A nanobody against a Marinifilaceae LEA-2 domain protein

The surface this nanobody covers is built mostly from beta strands, where small polar side chains lie among prolines, other nonpolar residues and acidic groups. It belongs to a late embryogenesis abundant protein of the LEA-2 subgroup, from Marinifilaceae. All structures here, and all judgments of whether an edit helps, harms or preserves binding, are computed rather than measured.

Target sequence: MKKTLFILFAMVVGFTSCDKVNDLKTKDFYDIELSKNTLVTVNTVESASLKIAETYPFSETINLGFADIEEIKDYLNKLEAVDVTSVNCKITNLTSGEIESLTISVPDLNFDFDIPTVSLNQSLFVNFSTEQLDAIANTLLLNKNLEILITGTVTEQPVSFNIEITALVDVEVEVL

Starting nanobody: EVQLVESGGGLVQAGGSLRLSCVASGINIGYNLLAWYRQPPGNERDWVATILRDFTKYADSVKGRFTVSRDNAKNTLYLQMNSLEPEDTATYYCWDDANKIWGQGTLVTVSS

Backbone model:
């Protein structure tokens, strides 16, 4: 009878009643954004000549992790489950030219995804399979971190742009 | 430890061929932007070739003579050098852009 407040909280966040015993030992966090925004600068010294009419490659490594997530950083040793619901990227502040190709890779898991249409200033879906998202989730659960490699080509240099990778995750932690 | 180790350098006569290897350890380079550079004696390090997946690019001085490739199963970057000239004499280095690391270099000497 004195558990009414806990039930009301569960109903507000969409908890089901069939898991109430497990809910006393664990806590769920929904829609946690693991994101990193990085500046990519393409100014490779491949030639002293600026007459090259070809594309120019870029590469950046980023790490997504839970260390900066205030809601769960104190529970990192108590993670019980991770579910990755989406991975997206957003490109902003391109100084000139175009991004001709863009690939998001997870080298430790040996897979990637080529972004089919690179558009600025909007969220682009990184269409990993269910199996690939499950592998990402397991890596985040075990290592608390995910290394992502961002590669591609641009039509001009020098150029710069920002790219933000966001993984949307649900997390279950042990609270007792 | 993360490292790149070049090999396959040596002495070769002009017109000859040589294949350099760069073996990576401690990292998976299969997705990485990789490059070959060379440093002629007493000179600065010059770009030679770049590979990213199917994308390849070459310095004008080596186009048509050099071919960059990789074997992901062996975690190895290659440089096939054909029709070698004395001006190709240099220490050759591999570069991994994602990890910002150089190999230790392998010396190529082309005699006339």
């Amino acid at each position: 009878m004195k558990k009414t407040l806990f039930i009301l909280f569960a109903m507000v966040v969409g908890f089901t009643s069939c898991d109430k015993v497990n809910d006393l030992k664990t806590k769920d966090f929904y829609d946690i954004e693991l994101s990193k925004n990085t500046l990519v600068t393409v100014n490779t010294v491949e030639s002293a000549s600026l007459k090259i009419a070809e594309t120019y490659p870029f590469s950046e490594t980023i790490n997504l992790g839970f260390a900066d997530i205030e809601e769960i950083k104190d529970y990192l040793n108590k993670l019980e489950a991770v579910d990755v619901t989406s991975v997206n990227c957003k490109i902003t502040n391109l100084t000139s030219g175009e991004i001709e190709s863009l690939t998001i890779s997870v080298p430790d898991l040996n897979f990637d995804f080529d972004i089919p249409t690179v558009s600025l200033n909007q969220s682009l879906f990184v269409n990993f399979s269910t199996e690939q998202l499950d592998a990402i989730a397991n890596t985040l659960l075990l290592n608390k971190n995910l290394e992502i490699l961002i590669t591609g080509t641009v039509t001009e240099q020098p150029v710069s742009f920002n790219i933000e990778i966001t993984a949307l995750v649900d997390v279950e932690v042990e609270v007792l | 430890e993360v490292q790149l180790v070049e090999s396959g350098g040596g002495l070769v006569q002009a017109g000859g061929s040589l294949r350099l290897s760069c073996v990576a350890s401690g990292i998976n380079i299969g997705y990485n932007l990789l490059a070959w550079y060379r440093q002629p004696p007493g000179n600065e390090r010059d770009w030679v070739a770049t590979i990213l997946r199917d994308f390849t690019k070459y310095a004008d001085s080596v186009k048509g003579r050099f071919t960059v490739s990789r074997d992901n199963a062996k975690n190895t970057l290659y440089l096939q050098m054909n029709s070698l000239e004395p001006e190709d004499t240099a220490t050759y280095y591999c570069w991994d852009d994602a990890n910002k690391i150089w190999g230790q270099g392998t010396l190529v000497t082309v005699s006339s």

Numbering is sequential along each chain and follows no antibody scheme. At the start, the binder's CDR1 lays Y31 against target S105, P107 and N110 to D112, and L33 against target P57 to S59. CDR2 contributes L52, R53 and F55, and CDR3 meets target S59 through D97. Every edit is made in the binder, and each variant is compared with the template, the best design so far.

1. For A98->P, the predicted verdict is a gain. In CDR3, the alanine only grazes target S59, T61 and L149, whereas the proline ring rests against L149. A nonpolar ring suits a leucine partner and may also stiffen the loop. This variant becomes the template.

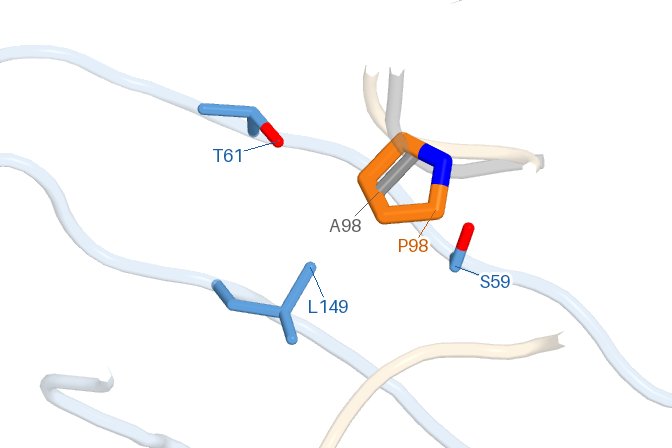
A98->P is shown with the old side chain in gray, the new one in orange, and target S59, T61 and L149 in blue. Dashes in these pictures mark polar contacts in a single prediction; the text goes by what most predictions agree on, which may be fewer bonds.

2. Relative to the template, L33->I/D97->H is predicted to bind far worse. Binder L33 lies against target P57, F58 and S59, and binder D97 hydrogen-bonds to that serine, but the variant has no reliable placement on the target. Branching nearer the backbone at 33 or loss of the carboxylate at 97 could be responsible.

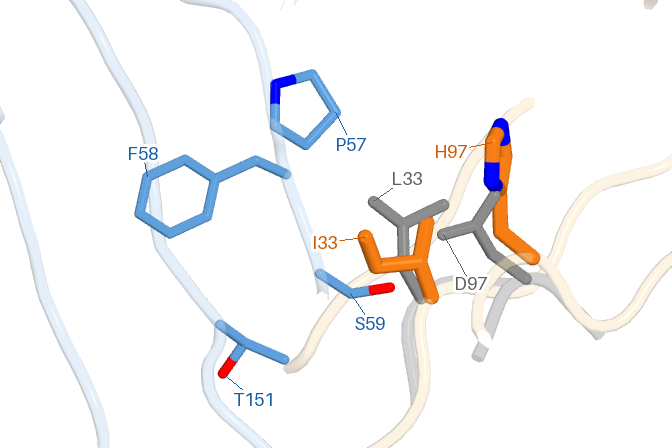
L33->I/D97->H is overlaid on the template's pose, beside target P57, F58, S59 and T151.

3. In the L52->N variant, modelled recognition of the target is much poorer than in the template. The CDR2 leucine covers target T151 and G152, and with asparagine no dependable complex emerges. Glycine leaves a strand's surface open to a neighbouring side chain, and a polar amide probably fills that space less favorably than leucine.

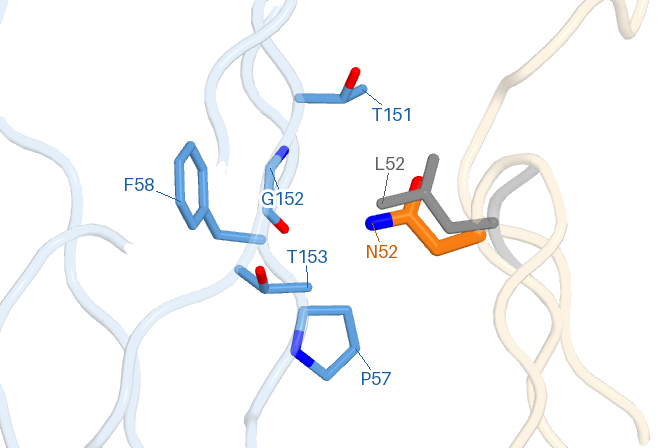
L52->N is overlaid on the template's pose, near target T151, G152 and T153.

4. In short, L33->I/N99->H is expected to bind far worse. Binder N99, in CDR3, has no lasting target contact to lose, while L33 normally sits on target P57 to S59. Again no trustworthy pose results. Suspicion falls on the isoleucine shared with variant 2, although neither variant isolates it.

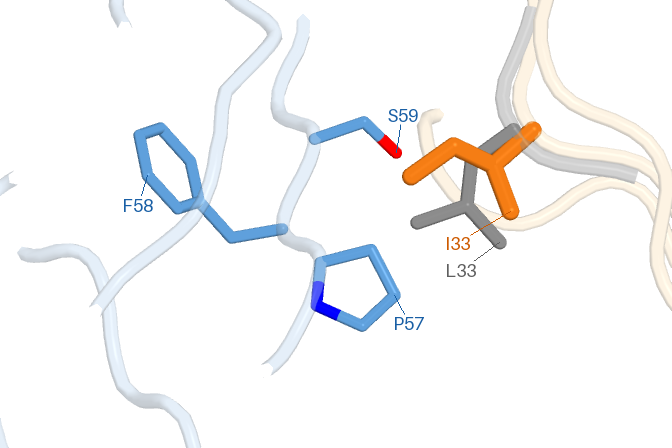
L33->I is shown with target P57, F58 and S59.

5. For Y31->K/F55->S, the computed verdict is a large loss. Lysine at 31 hydrogen-bonds to target N110 and pairs with D112, but gives up the tyrosine's packing against target S105, P107 and F111 and its bonds to the target backbone. Serine at 55 abandons target T55, P57 and T153. Binder R53 also loses its salt bridge to target D112, perhaps through competition with the lysine, and a new bridge from binder K100 to target E60 does not compensate.

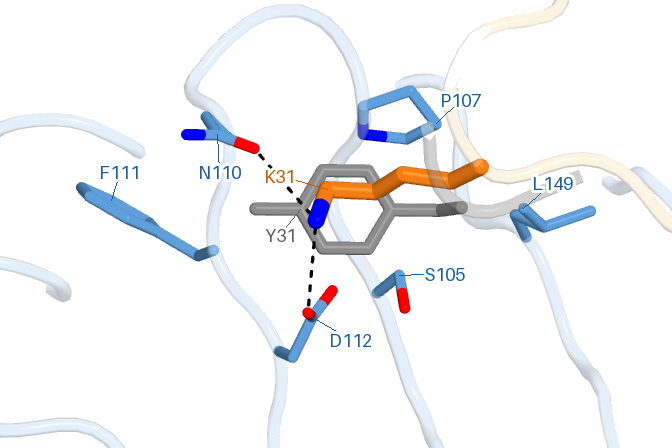
Y31->K is shown with target S105, P107, N110, F111 and D112.

6. Compared with the template, T50->F is predicted to bind worse. The CDR2 threonine lies just within reach of target E46 and P57. The phenylalanine instead meets target L149, with the nanobody in a different pose, which suggests that the original arrangement cannot accommodate so large a ring.

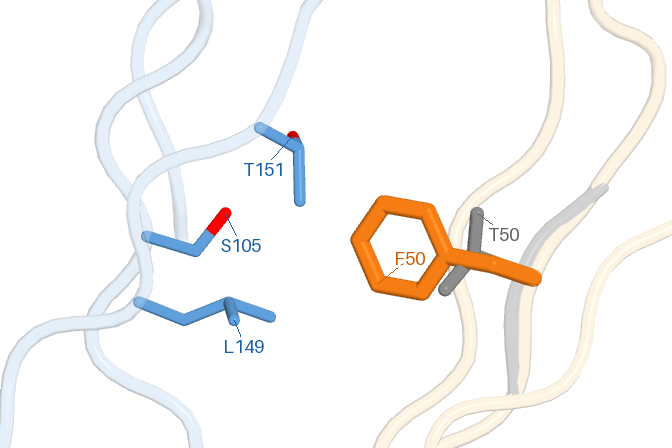
T50->F is shown near target S105, L149 and T151, with the old binder laid onto the new pose.

7. With P98->H, predicted recognition is much poorer than in the template. Histidine keeps the contact with target L149 and adds packing and a hydrogen bond to target T61. These contacts do not explain the loss, though a change in loop conformation or the cost of burying a polar ring might.

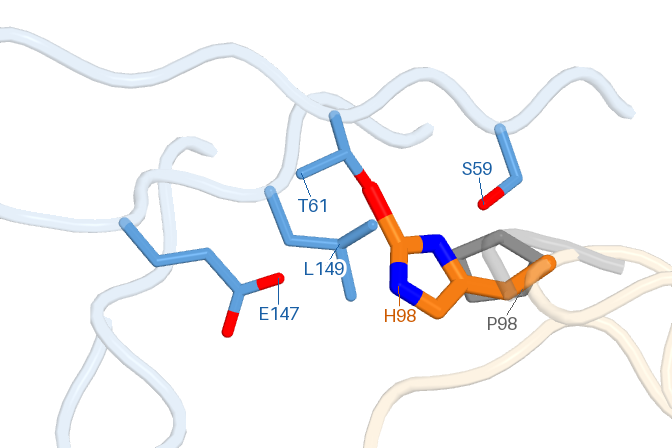
P98->H is shown with target S59, T61, E147 and L149.

8. The expectation for R53->K is little change in binding. Lysine preserves the salt bridges from CDR2 to target D112 and D114 but lacks the arginine's hydrogen bond to target T103. Positive charge therefore seems to matter more than that bond. The template keeps arginine.

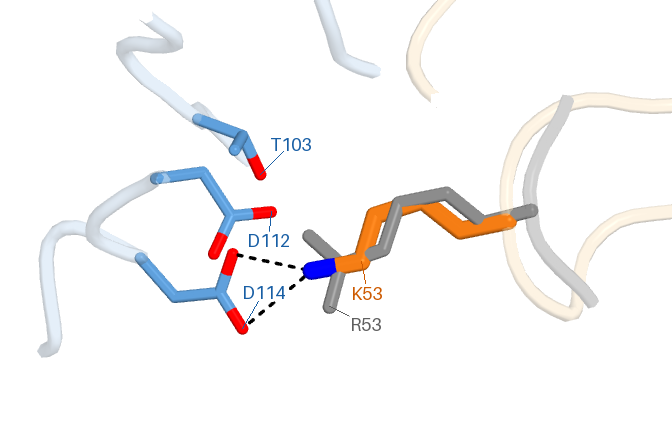
R53->K is shown with target T103, D112 and D114.

9. For L33->M/D97->G, the predicted verdict is a large loss. The edits replace the leucine on target P57 to S59 with a more flexible chain and remove the side chain that bonds to target S59. No convincing pose remains, and the effects of the edits cannot be separated.

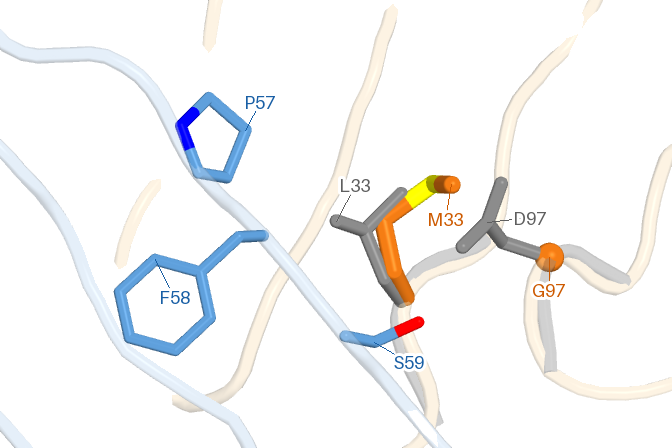
L33->M/D97->G is overlaid on the template's pose, beside target P57, F58 and S59.

10. Relative to the template, N32->Y/F55->D is predicted to bind about the same. In CDR1, asparagine only brushes target L149, while tyrosine lies against target P107 and L149. Aspartate at 55 gives up target T55, P57 and T153. Elsewhere, binder P98 gains target S59 and E60, binder L52 leaves target G152, and binder K57 loses a salt bridge to target E54. Gains and losses may cancel, and the template is unchanged.

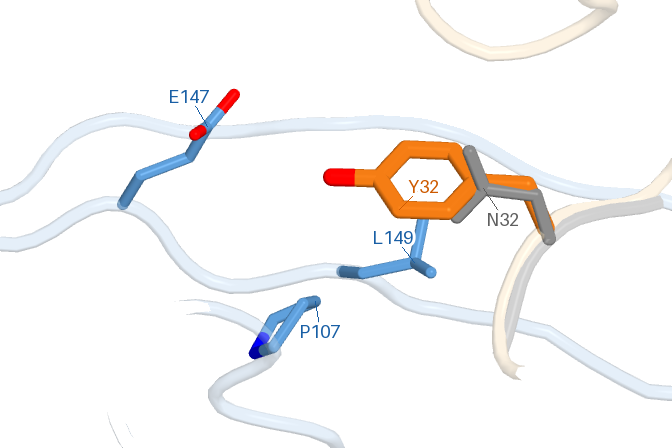
N32->Y is shown with target P107, E147 and L149.

11. In the Y31->V/P98->A variant, computed recognition is far poorer than in the template, and the binder finds no reliable pose. Valine has neither the tyrosine's reach nor a group that can bond to the backbone of target N110 and F111. Alanine removes the ring resting on target L149, but the starting design docks with that alanine, so the tyrosine's loss is the likelier cause.

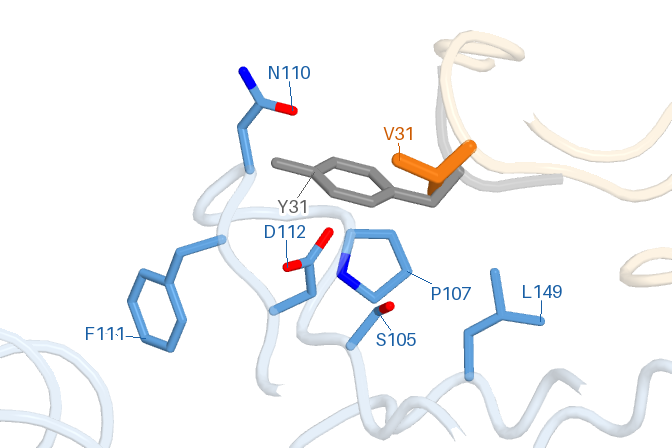
Y31->V is shown with target S105, P107, N110, F111 and D112.

12. In short, N32->Y alone is expected to bind better. The ring spans target P107 and L149, nonpolar surface that asparagine hardly uses, and the tyrosine hydrogen-bonds to target E147. Binder P98 again gains target S59 and E60. The comparison suggests that aspartate at 55 offsets this benefit in variant 10. The template now carries Y32 and P98.

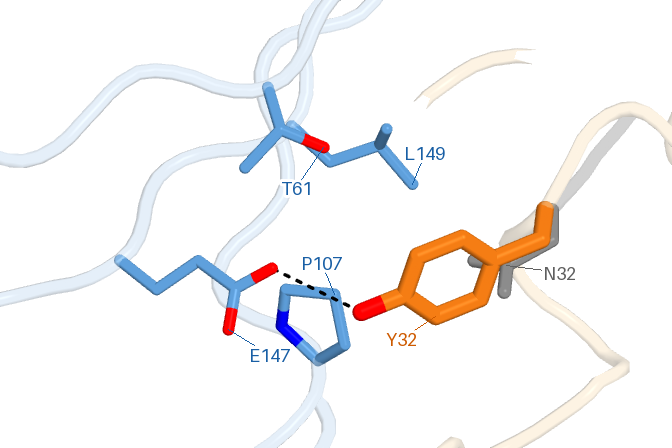
N32->Y is shown with target T61, P107, E147 and L149.

13. For T50->N/P98->A, the computed verdict is a gain. Asparagine at 50 settles against target P57, which threonine only skims. Alanine at 98 trades packing against target S59, E60 and L149 for a backbone hydrogen bond to S59, plausibly helped by restoring the backbone NH that proline lacks. Since proline is preferred in variant 1, either the asparagine outweighs its loss or the preference depends on context. Both edits enter the template.

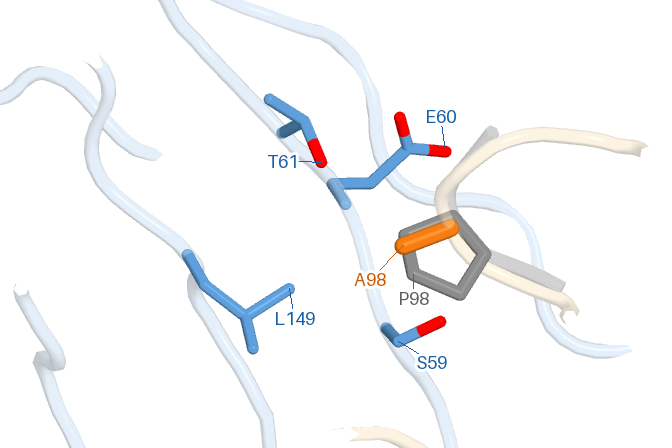
P98->A is shown with target S59, E60, T61 and L149.

14. Against this template, Y32->W is predicted to bind far worse. Tryptophan still lies on target P107 and L149, but the pose shifts: binder F55 leaves target T55 and P57, and binder K57 leaves target Y56. The larger ring appears to keep its local contacts at the expense of CDR2.

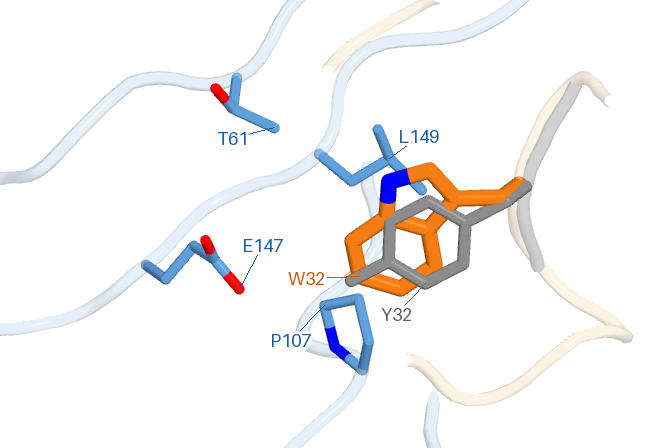
Y32->W is shown with target T61, P107, E147 and L149.

15. With R53->I, modelled recognition is much poorer than in the template. Isoleucine makes no persistent contact, so the salt bridges to target D112 and D114 and the hydrogen bond to T103 disappear. A new bridge from binder K57 to target E46 does not make up for them. Together with the tolerated lysine, this points to a need for positive charge here.

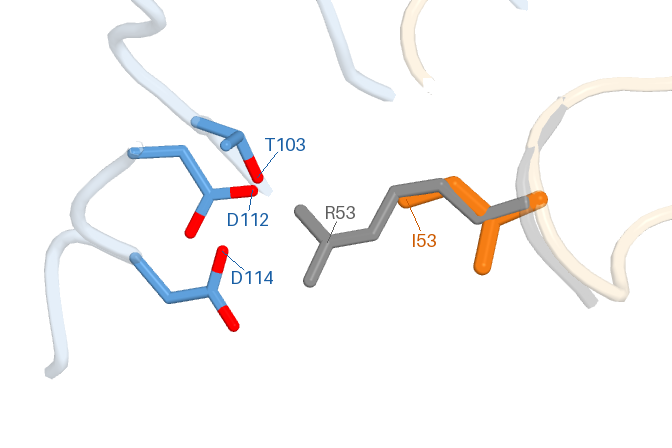
R53->I is shown with target T103, D112 and D114.

16. The expectation for L33->G is far worse binding. Glycine removes the side chain that covers target P57, F58 and S59, and no credible pose survives. This time the edit stands alone, so the loss belongs to position 33, probably through missing nonpolar packing and perhaps a looser backbone.

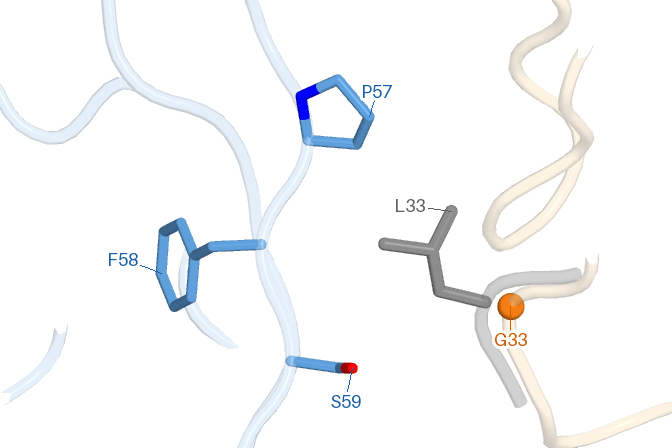
L33->G is overlaid on the template's pose, beside target P57, F58 and S59.

17. For F55->L, the predicted verdict is neutral. Leucine keeps target P57 but not T55 or T153. Binder L52 now also meets target P57 and binder D60 bonds to target S49, while binder K57 leaves target Y56. A smaller nonpolar side chain seems adequate when the surrounding contacts adjust. The template keeps phenylalanine.

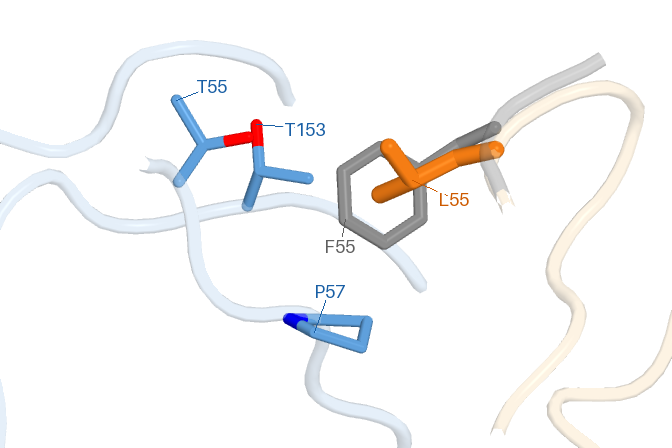
F55->L is shown with target T55, P57 and T153.

The best design overall is variant 13, which differs from the start by N32->Y/T50->N, position 98 having returned to alanine. Its interface is modelled with confidence, and it is predicted to bind far better than the starting nanobody.

Final sequence: EVQLVESGGGLVQAGGSLRLSCVASGINIGYYLLAWYRQPPGNERDWVANILRDFTKYADSVKGRFTVSRDNAKNTLYLQMNSLEPEDTATYYCWDDANKIWGQGTLVTVSS

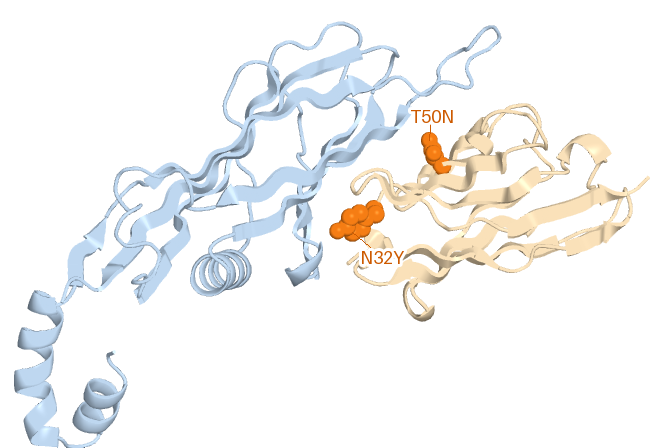
The whole final complex is shown with the target in pale blue, the binder in pale orange, and the side chains changed by N32->Y/T50->N as orange spheres.

The predictions favor a binder that covers the target's nonpolar patches and answers its aspartates with positive charge. In CDR1, that means tyrosine at 31 to bond with the backbone of target N110 and F111, tyrosine at 32 across target P107 and L149, and leucine at 33 on target P57 to S59. In CDR2, it means leucine at 52 over target T151 and G152, arginine or lysine at 53 facing target D112 and D114, and phenylalanine or leucine at 55 on target P57. Asparagine at 50 and alanine at 98 are favored as a pair, with binder D97 and the A98 backbone bonding to target S59. Binder W47, K57 and D60 meet target E46, E54 and K51 respectively, but their importance is untested.

The predictions argue against extra bulk, as in tryptophan at 32, phenylalanine at 50 or histidine at 98, even where the new ring finds something to touch. They also disfavor removing the side chain at 33, placing a polar amide at 52 and giving up the charge at 53. Evidence from paired edits further discourages replacing Y31 or putting a small polar or acidic residue at 55.